An arginine, set just beyond the cysteines of a surface loop, is the landmark of this site. It belongs to a 2Fe-2S iron-sulfur cluster-binding protein from Eubacteriales, and the binder is an antibody Fv. Every structure and effect on binding here is calculated, with none measured.

Target: MKGNVVTLTSNNRETILKIAKEQNIKIKSFCKRGICGRCLVKVIDGNVSRPTEKEIKKIGQSGIKEGYRLACQTQFSGRLKLEV

Starting Fv: VH: EVQLQESGPSLVKPSQTLSLTCSVTGDSVTSDLWSWIRKFPGNKLEYMGYIDDDGSTGYHPSLKSRISITRDTSKNQYYLQLNSVTTEDTATYYCASEDGEVWGAGTTVTVSS VL: DIVLTQSPATLSVTPGDSVSLSCRASQSVHITLHWYQQKSHESPRLLIKYASNRESGIPSRFSGSGSGTDFTLSINSVETEDFGMYFCQQASSDLSTFGGGTKLEIK

Numbering runs sequentially along each chain. Antibody residues carry VH or VL, and unlabeled ones are the target's. At the outset our arginine, Arg38, pairs with VH Glu98, while Arg33 pairs with VH Asp53 and Lys58 with VH Asp99. Each round mutates the incumbent, the best design so far.

What comes of leucine in place of VL His30, with threonine in place of VL Ala91? Predicted binding is stronger, and the pair becomes the incumbent. In CDR-L1, histidine lay against Tyr68, Glu83 and Val84; leucine trades Tyr68 for Leu40 and Val41, plausibly a better match for these greasy strand residues. In CDR-L3, threonine leans on Arg38, which alanine only grazed, and makes a backbone hydrogen bond to Lys28. Either mutation could be responsible.

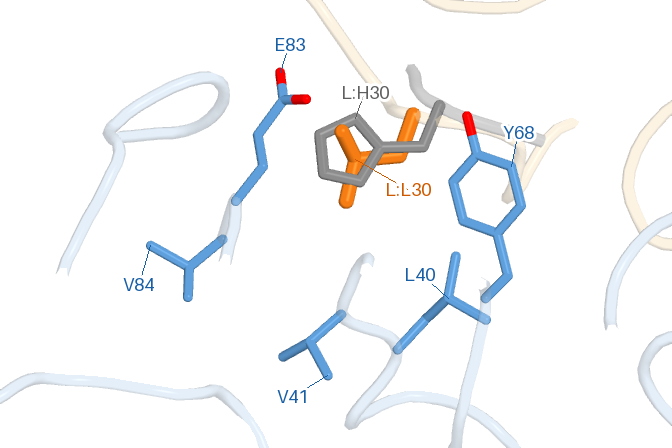
Leucine in place of VL His30 near Leu40, Val41 and Val84, with the old side chain gray, the new one orange and target residues blue. These views use one predicted model apiece and draw its polar contacts as dashes; a bond that most other predictions lack is treated as absent in the text.

How about histidine in place of VH Asp53, in CDR-H2? Predicted binding is about the same, so the incumbent stays. The salt bridge to Arg33 gives way to a glancing contact. Perhaps water competes well enough for these charges that pairing them earns little.

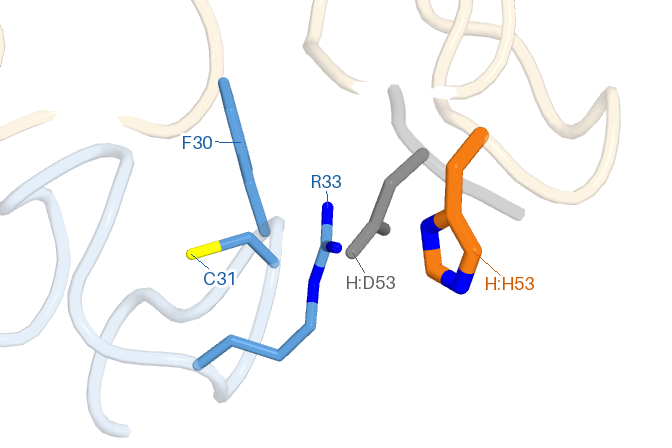
Histidine in place of VH Asp53, with Phe30, Cys31 and Arg33.

Suppose we put aspartate in place of VH Tyr50 and glutamate in place of VH Asp99? The pair is computed to be neutral and is set aside. Aspartate exchanges the ring's contact with Phe30 for a salt bridge to Arg38, while the longer glutamate in CDR-H3 keeps the bridge to Lys58. Gains and losses may cancel.

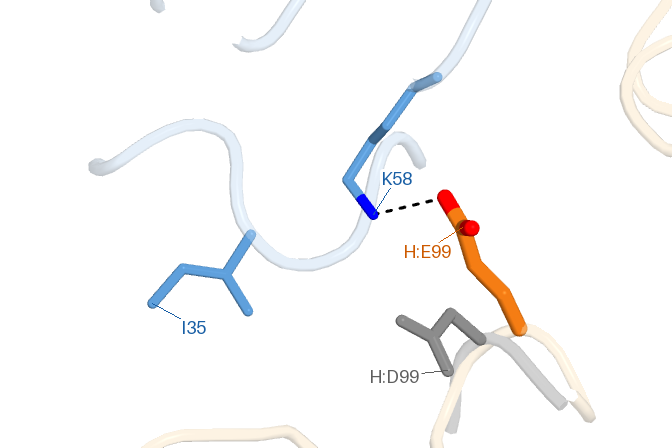
Glutamate in place of VH Asp99, with Ile35 and Lys58.

What follows from serine in place of VL Ile31 and threonine in place of VL Ser93? The design underperforms badly in silico. Isoleucine covered Leu40 and Tyr68, but small, polar serine reaches only Tyr68. Threonine loses the backbone hydrogen bonds that VL Ser93 made to Lys28 and Arg38. Both losses could matter.

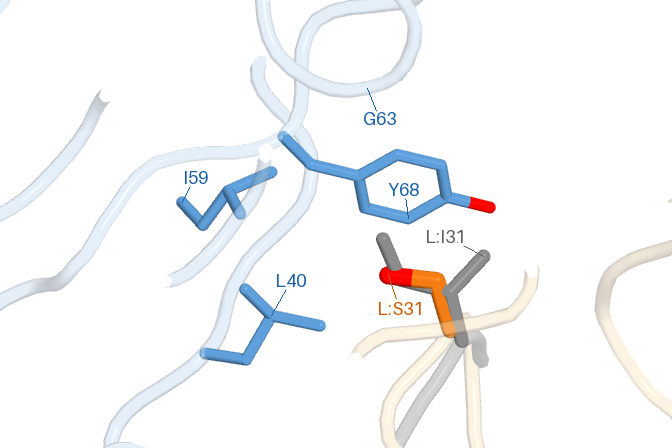
Serine in place of VL Ile31, with Leu40 and Tyr68.

And phenylalanine in place of VH Ser31, with alanine in place of VL Leu30? This is computed to be unfavorable. In CDR-H1, the ring rests against Arg33, where serine made a backbone hydrogen bond. Alanine touches Tyr68 but abandons all four of leucine's partners, so a methyl group is probably too little to cover that patch.

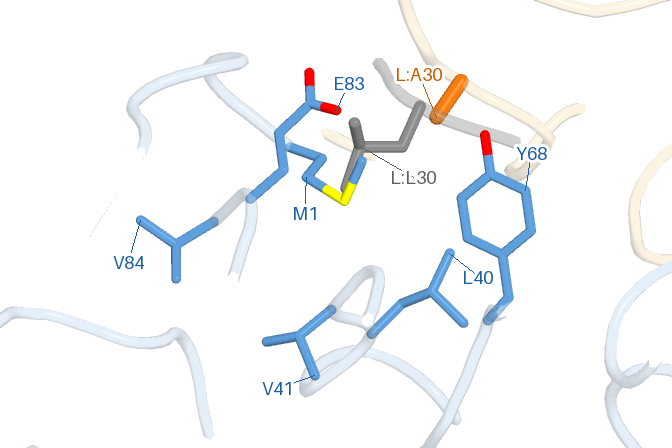
Alanine in place of VL Leu30, with Leu40, Val41, Tyr68 and Val84.

What do we expect of glutamine in place of VL Leu30 and asparagine in place of VL Ile31? Predicted binding is far weaker. Glutamine reaches Leu40 and Tyr68 and hydrogen-bonds to the Glu83 backbone, but loses Val41 and Val84; asparagine lets go of Leu40. Amides shed water reluctantly, and one new hydrogen bond seems poor repayment for the hydrophobic contact surrendered.

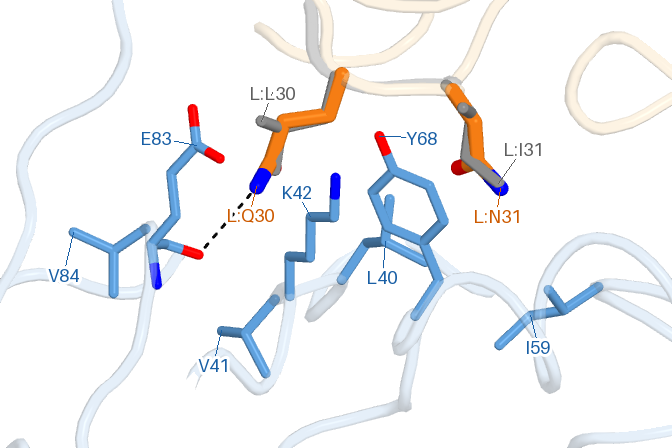
Glutamine and asparagine in place of VL Leu30 and VL Ile31, with Leu40, Val41, Tyr68 and Glu83.

Where does tyrosine in place of VH Glu98, with leucine in place of VL Asn53, take us? To weaker predicted binding. Tyrosine lies against Cys36 and Arg38 but cannot form glutamate's salt bridge, though VL Asp94 picks one up. In CDR-L2, asparagine hydrogen-bonded to the backbone of the helix residues Lys57 and Lys58 and nestled against Ile59 and Gly60. Leucine has no polar group to offer and merely skims that stretch.

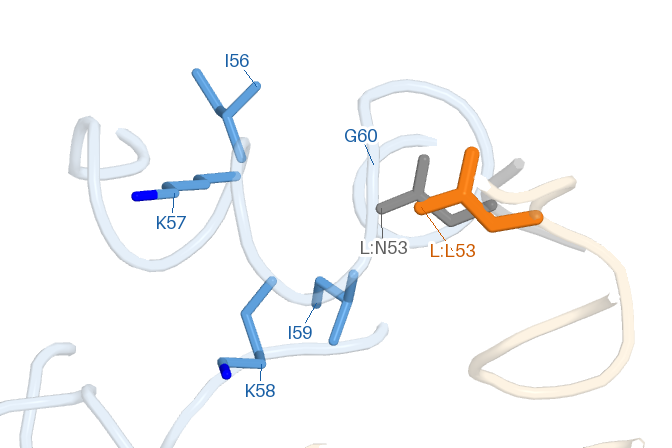
Leucine in place of VL Asn53, with Lys57, Lys58, Ile59 and Gly60.

What about arginine in place of VL Asn53, alongside glycine in place of VH Asp32? This pair underperforms in silico. Arginine preserves asparagine's contacts, and glycine gives up only faint ones with Arg33 and Ile35, so the mutated positions explain little. Nearby, VL Tyr50 slips off Gly37 and Leu40, which may contribute, as may a positive charge beside two lysines.

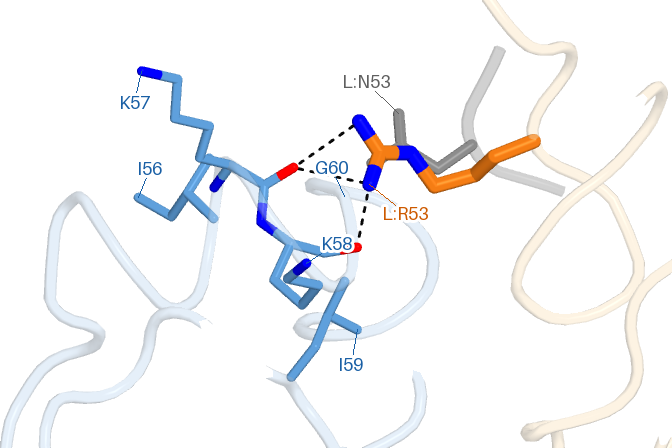
Arginine in place of VL Asn53, with Lys57, Lys58, Ile59 and Gly60.

How does the Fv take tyrosine in place of VL Leu30 and leucine in place of VL Ser52? The combination is computed to be unfavorable. Tyrosine leaves leucine's patch for Met1, Lys2 and the Gly3 backbone, suggesting that the ring is too large to settle there. VL position 52 just brushes Ser62 with either side chain.

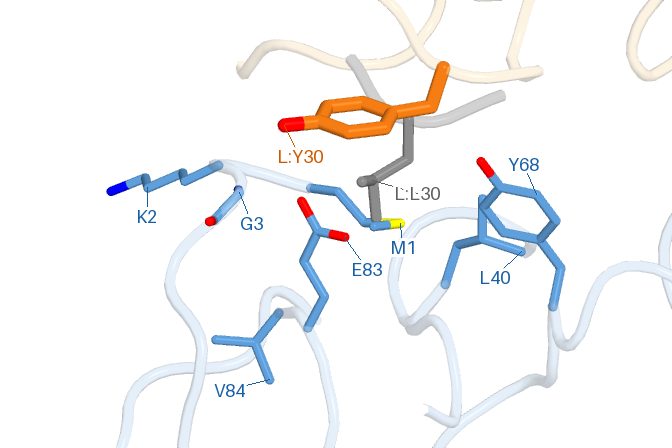
Tyrosine in place of VL Leu30, with Met1, Lys2, Gly3, Leu40 and Val84.

What happens with tyrosine in place of VH Asp53 and aspartate in place of VL Ser93? In silico they run level with the incumbent, which stays. Tyrosine still lies along Arg33, without a salt bridge, and aspartate loses serine's backbone hydrogen bonds. Those bonds look dispensable, which shifts suspicion for the earlier large drop toward serine in place of VL Ile31.

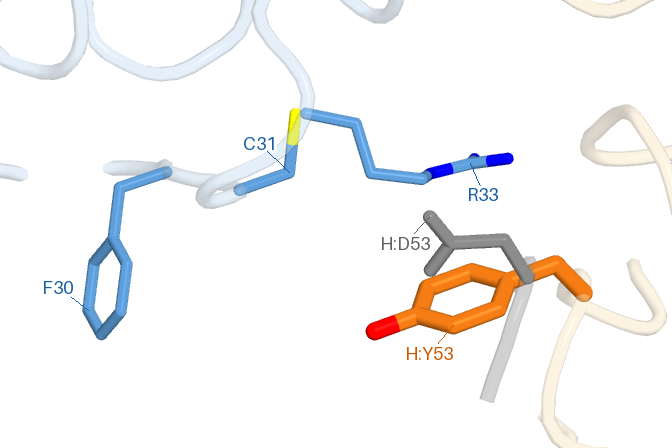
Tyrosine in place of VH Asp53, with Phe30, Cys31 and Arg33.

Now, what of leucine in place of VL Tyr50, in CDR-L2? Predicted binding is much weaker. Tyrosine spanned Gly37, Leu40, Lys58 and Ile59 and hydrogen-bonded to the Gly37 backbone. Leucine retains only Ile59, and VL Asn53 loses its bonds to Lys57 and Lys58, finding the Ile59 backbone instead. Bridging loop, strand and helix apparently takes the reach of a ring with a polar tip.

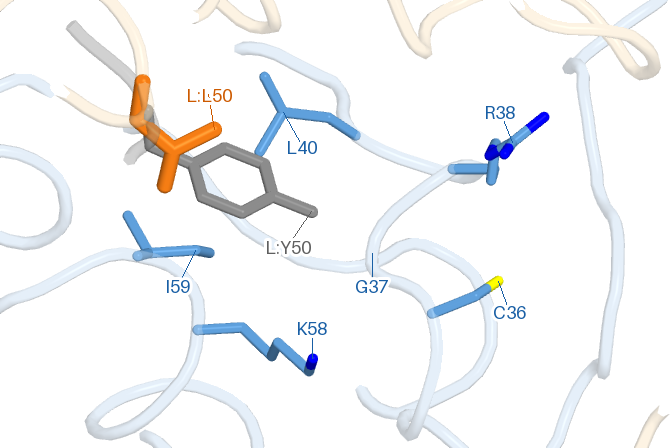
Leucine in place of VL Tyr50, with Gly37, Leu40, Lys58 and Ile59.

And phenylalanine in place of VL Ile31? It is computed to be strongly unfavorable. Isoleucine sat against Leu40 and Tyr68, but the mutant cannot be placed reliably on the target, so we have no new contacts to read. Crowding is a reasonable guess; with serine and asparagine in mind, shape seems to matter here along with hydrophobicity.

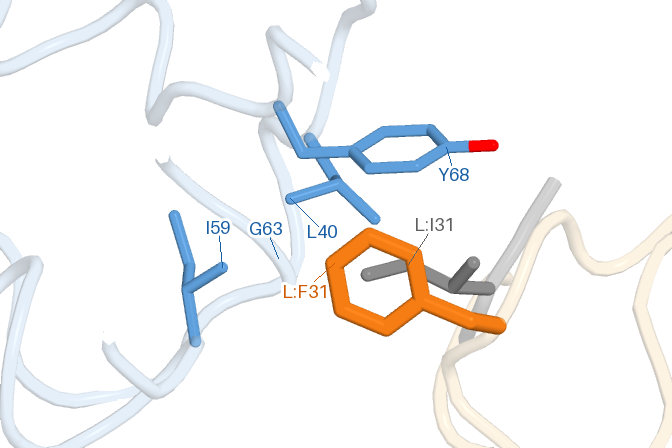
Phenylalanine in place of VL Ile31, with Leu40, Ile59 and Tyr68.

What do aspartate in place of VH Glu98 and histidine in place of VL Ser92 bring? They outperform the incumbent in silico, and both are carried forward. The shorter acid keeps the Arg38 salt bridge while leaving Phe30. Histidine loses a backbone hydrogen bond to Lys28 and only grazes Lys28 and Val84. The contacts do not explain the gain, and neither mutation can claim it alone.

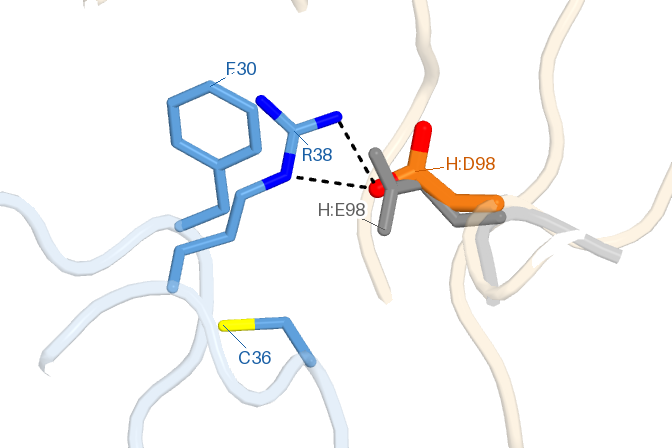
Aspartate in place of VH Glu98, with Phe30, Cys36 and Arg38.

How does serine in place of VL Thr32 fare? It is computed to be favorable and joins the incumbent. Threonine lightly touched Gly37 and Leu40; serine brushes only Leu40. Removing a methyl group might ease the fit of neighboring residues, but no new contact accounts for the result.

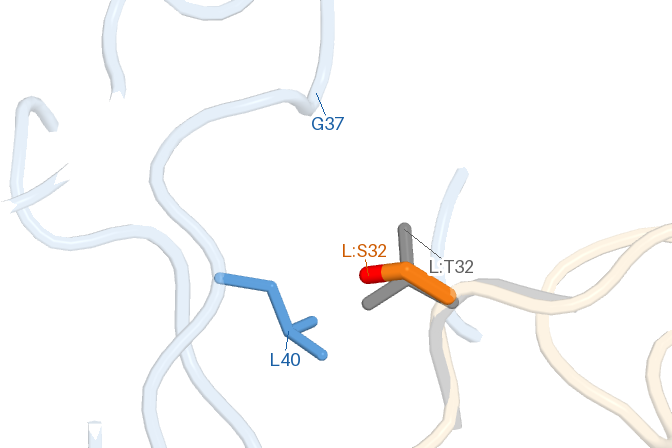
Serine in place of VL Thr32, with Gly37 and Leu40.

What if methionine goes in place of VH Tyr50, and aspartate in place of VL Thr91? Predicted binding weakens. Each keeps its partner, Phe30 and Arg38 respectively, yet the new acid forms no salt bridge. Elsewhere, VH Asp99 loses its bridge to Lys58 and VL Tyr50 leaves Gly37, so the cost may be indirect.

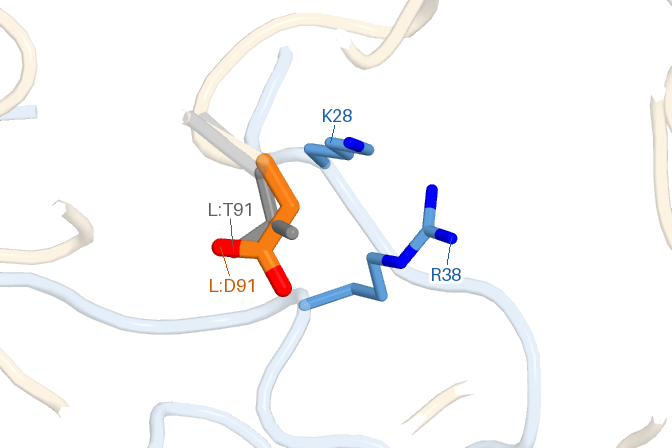
Aspartate in place of VL Thr91, with Lys28 and Arg38.

Next, tyrosine in place of VH Asp32 with aspartate in place of VL Ser52? Predicted binding hardly moves, and neither is kept. Tyrosine skims Ile35, much as its predecessor skimmed Arg33 and Ile35. The new aspartate turns a faint contact with Ser62 into a hydrogen bond, which at the rim probably just replaces one with water.

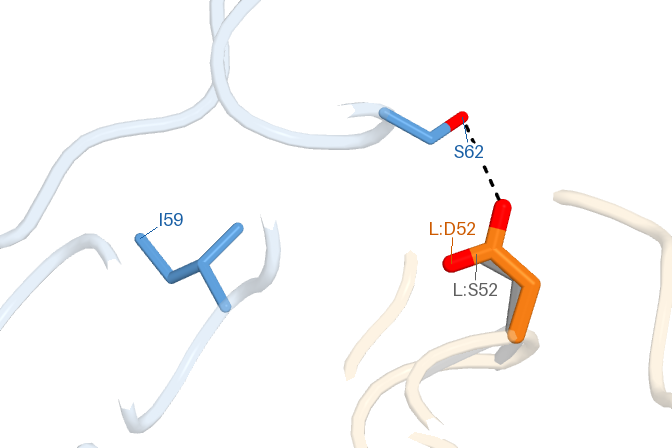
Aspartate in place of VL Ser52, with Ile59 and Ser62.

And histidine in place of VL Ser52, by itself? It is computed to be neutral, leaving the incumbent as it is. Like serine, it only brushes Ser62, so the larger side chain presumably points mostly into solvent.

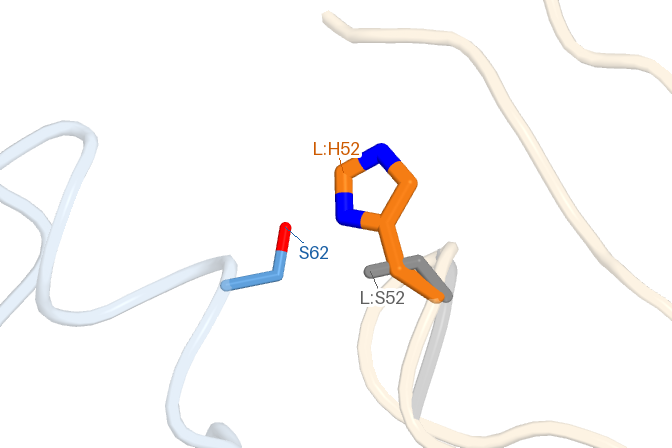
Histidine in place of VL Ser52, with Ser62.

What results from phenylalanine in place of VH Tyr50 and proline in place of VL Ser52? The design underperforms in silico. Phenylalanine keeps the Phe30 contact, and proline still grazes Ser62. Next door, however, VL Asn53 exchanges its bonds to Lys57 and Lys58 for one to the Ile59 backbone. Proline's constrained backbone may reshape CDR-L2, though we cannot exclude the missing tyrosine hydroxyl.

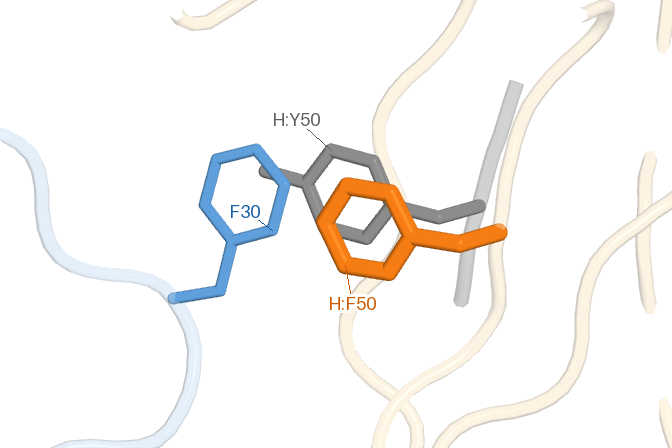
Phenylalanine in place of VH Tyr50, with Phe30.

The best design is therefore the incumbent carrying VL Leu30, VL Ser32, VL Thr91, VL His92 and VH Asp98. Its predicted binding is far stronger than that of the starting Fv, and its interface is modelled with confidence.

Final Fv: VH: EVQLQESGPSLVKPSQTLSLTCSVTGDSVTSDLWSWIRKFPGNKLEYMGYIDDDGSTGYHPSLKSRISITRDTSKNQYYLQLNSVTTEDTATYYCASDDGEVWGAGTTVTVSS VL: DIVLTQSPATLSVTPGDSVSLSCRASQSVLISLHWYQQKSHESPRLLIKYASNRESGIPSRFSGSGSGTDFTLSINSVETEDFGMYFCQQTHSDLSTFGGGTKLEIK

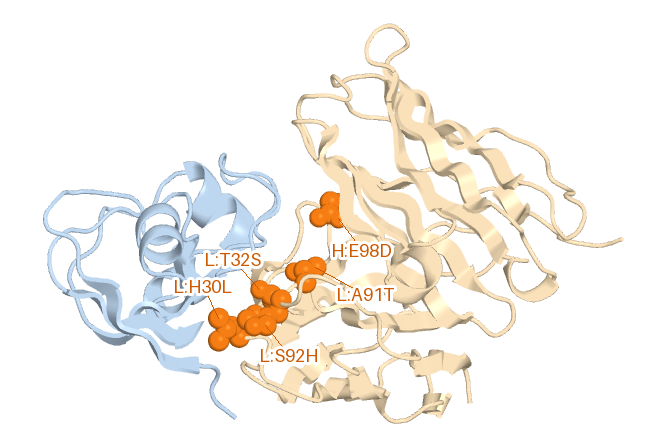
The final complex, with the target pale blue, the binder pale orange and side chains that differ from the start as orange spheres.

So what does this target want? The predictions favor medium-sized, branched hydrophobic side chains over Leu40, Val41, Tyr68 and Val84, supplied by VL Leu30 and VL Ile31. They favor tyrosine at VL 50, reaching from Gly37 to Ile59, asparagine at VL 53 to meet the helix backbone, and serine over threonine at VL 32. Acids at VH 98 and VH 99 face Arg38 and Lys58 in the best design, though their individual worth is untested. VH 53 and VL 52 appear tolerant. The predictions warn against tiny, polar or aromatic side chains at VL 30 and VL 31, leucine at VL 50 and, more tentatively, proline at VL 52.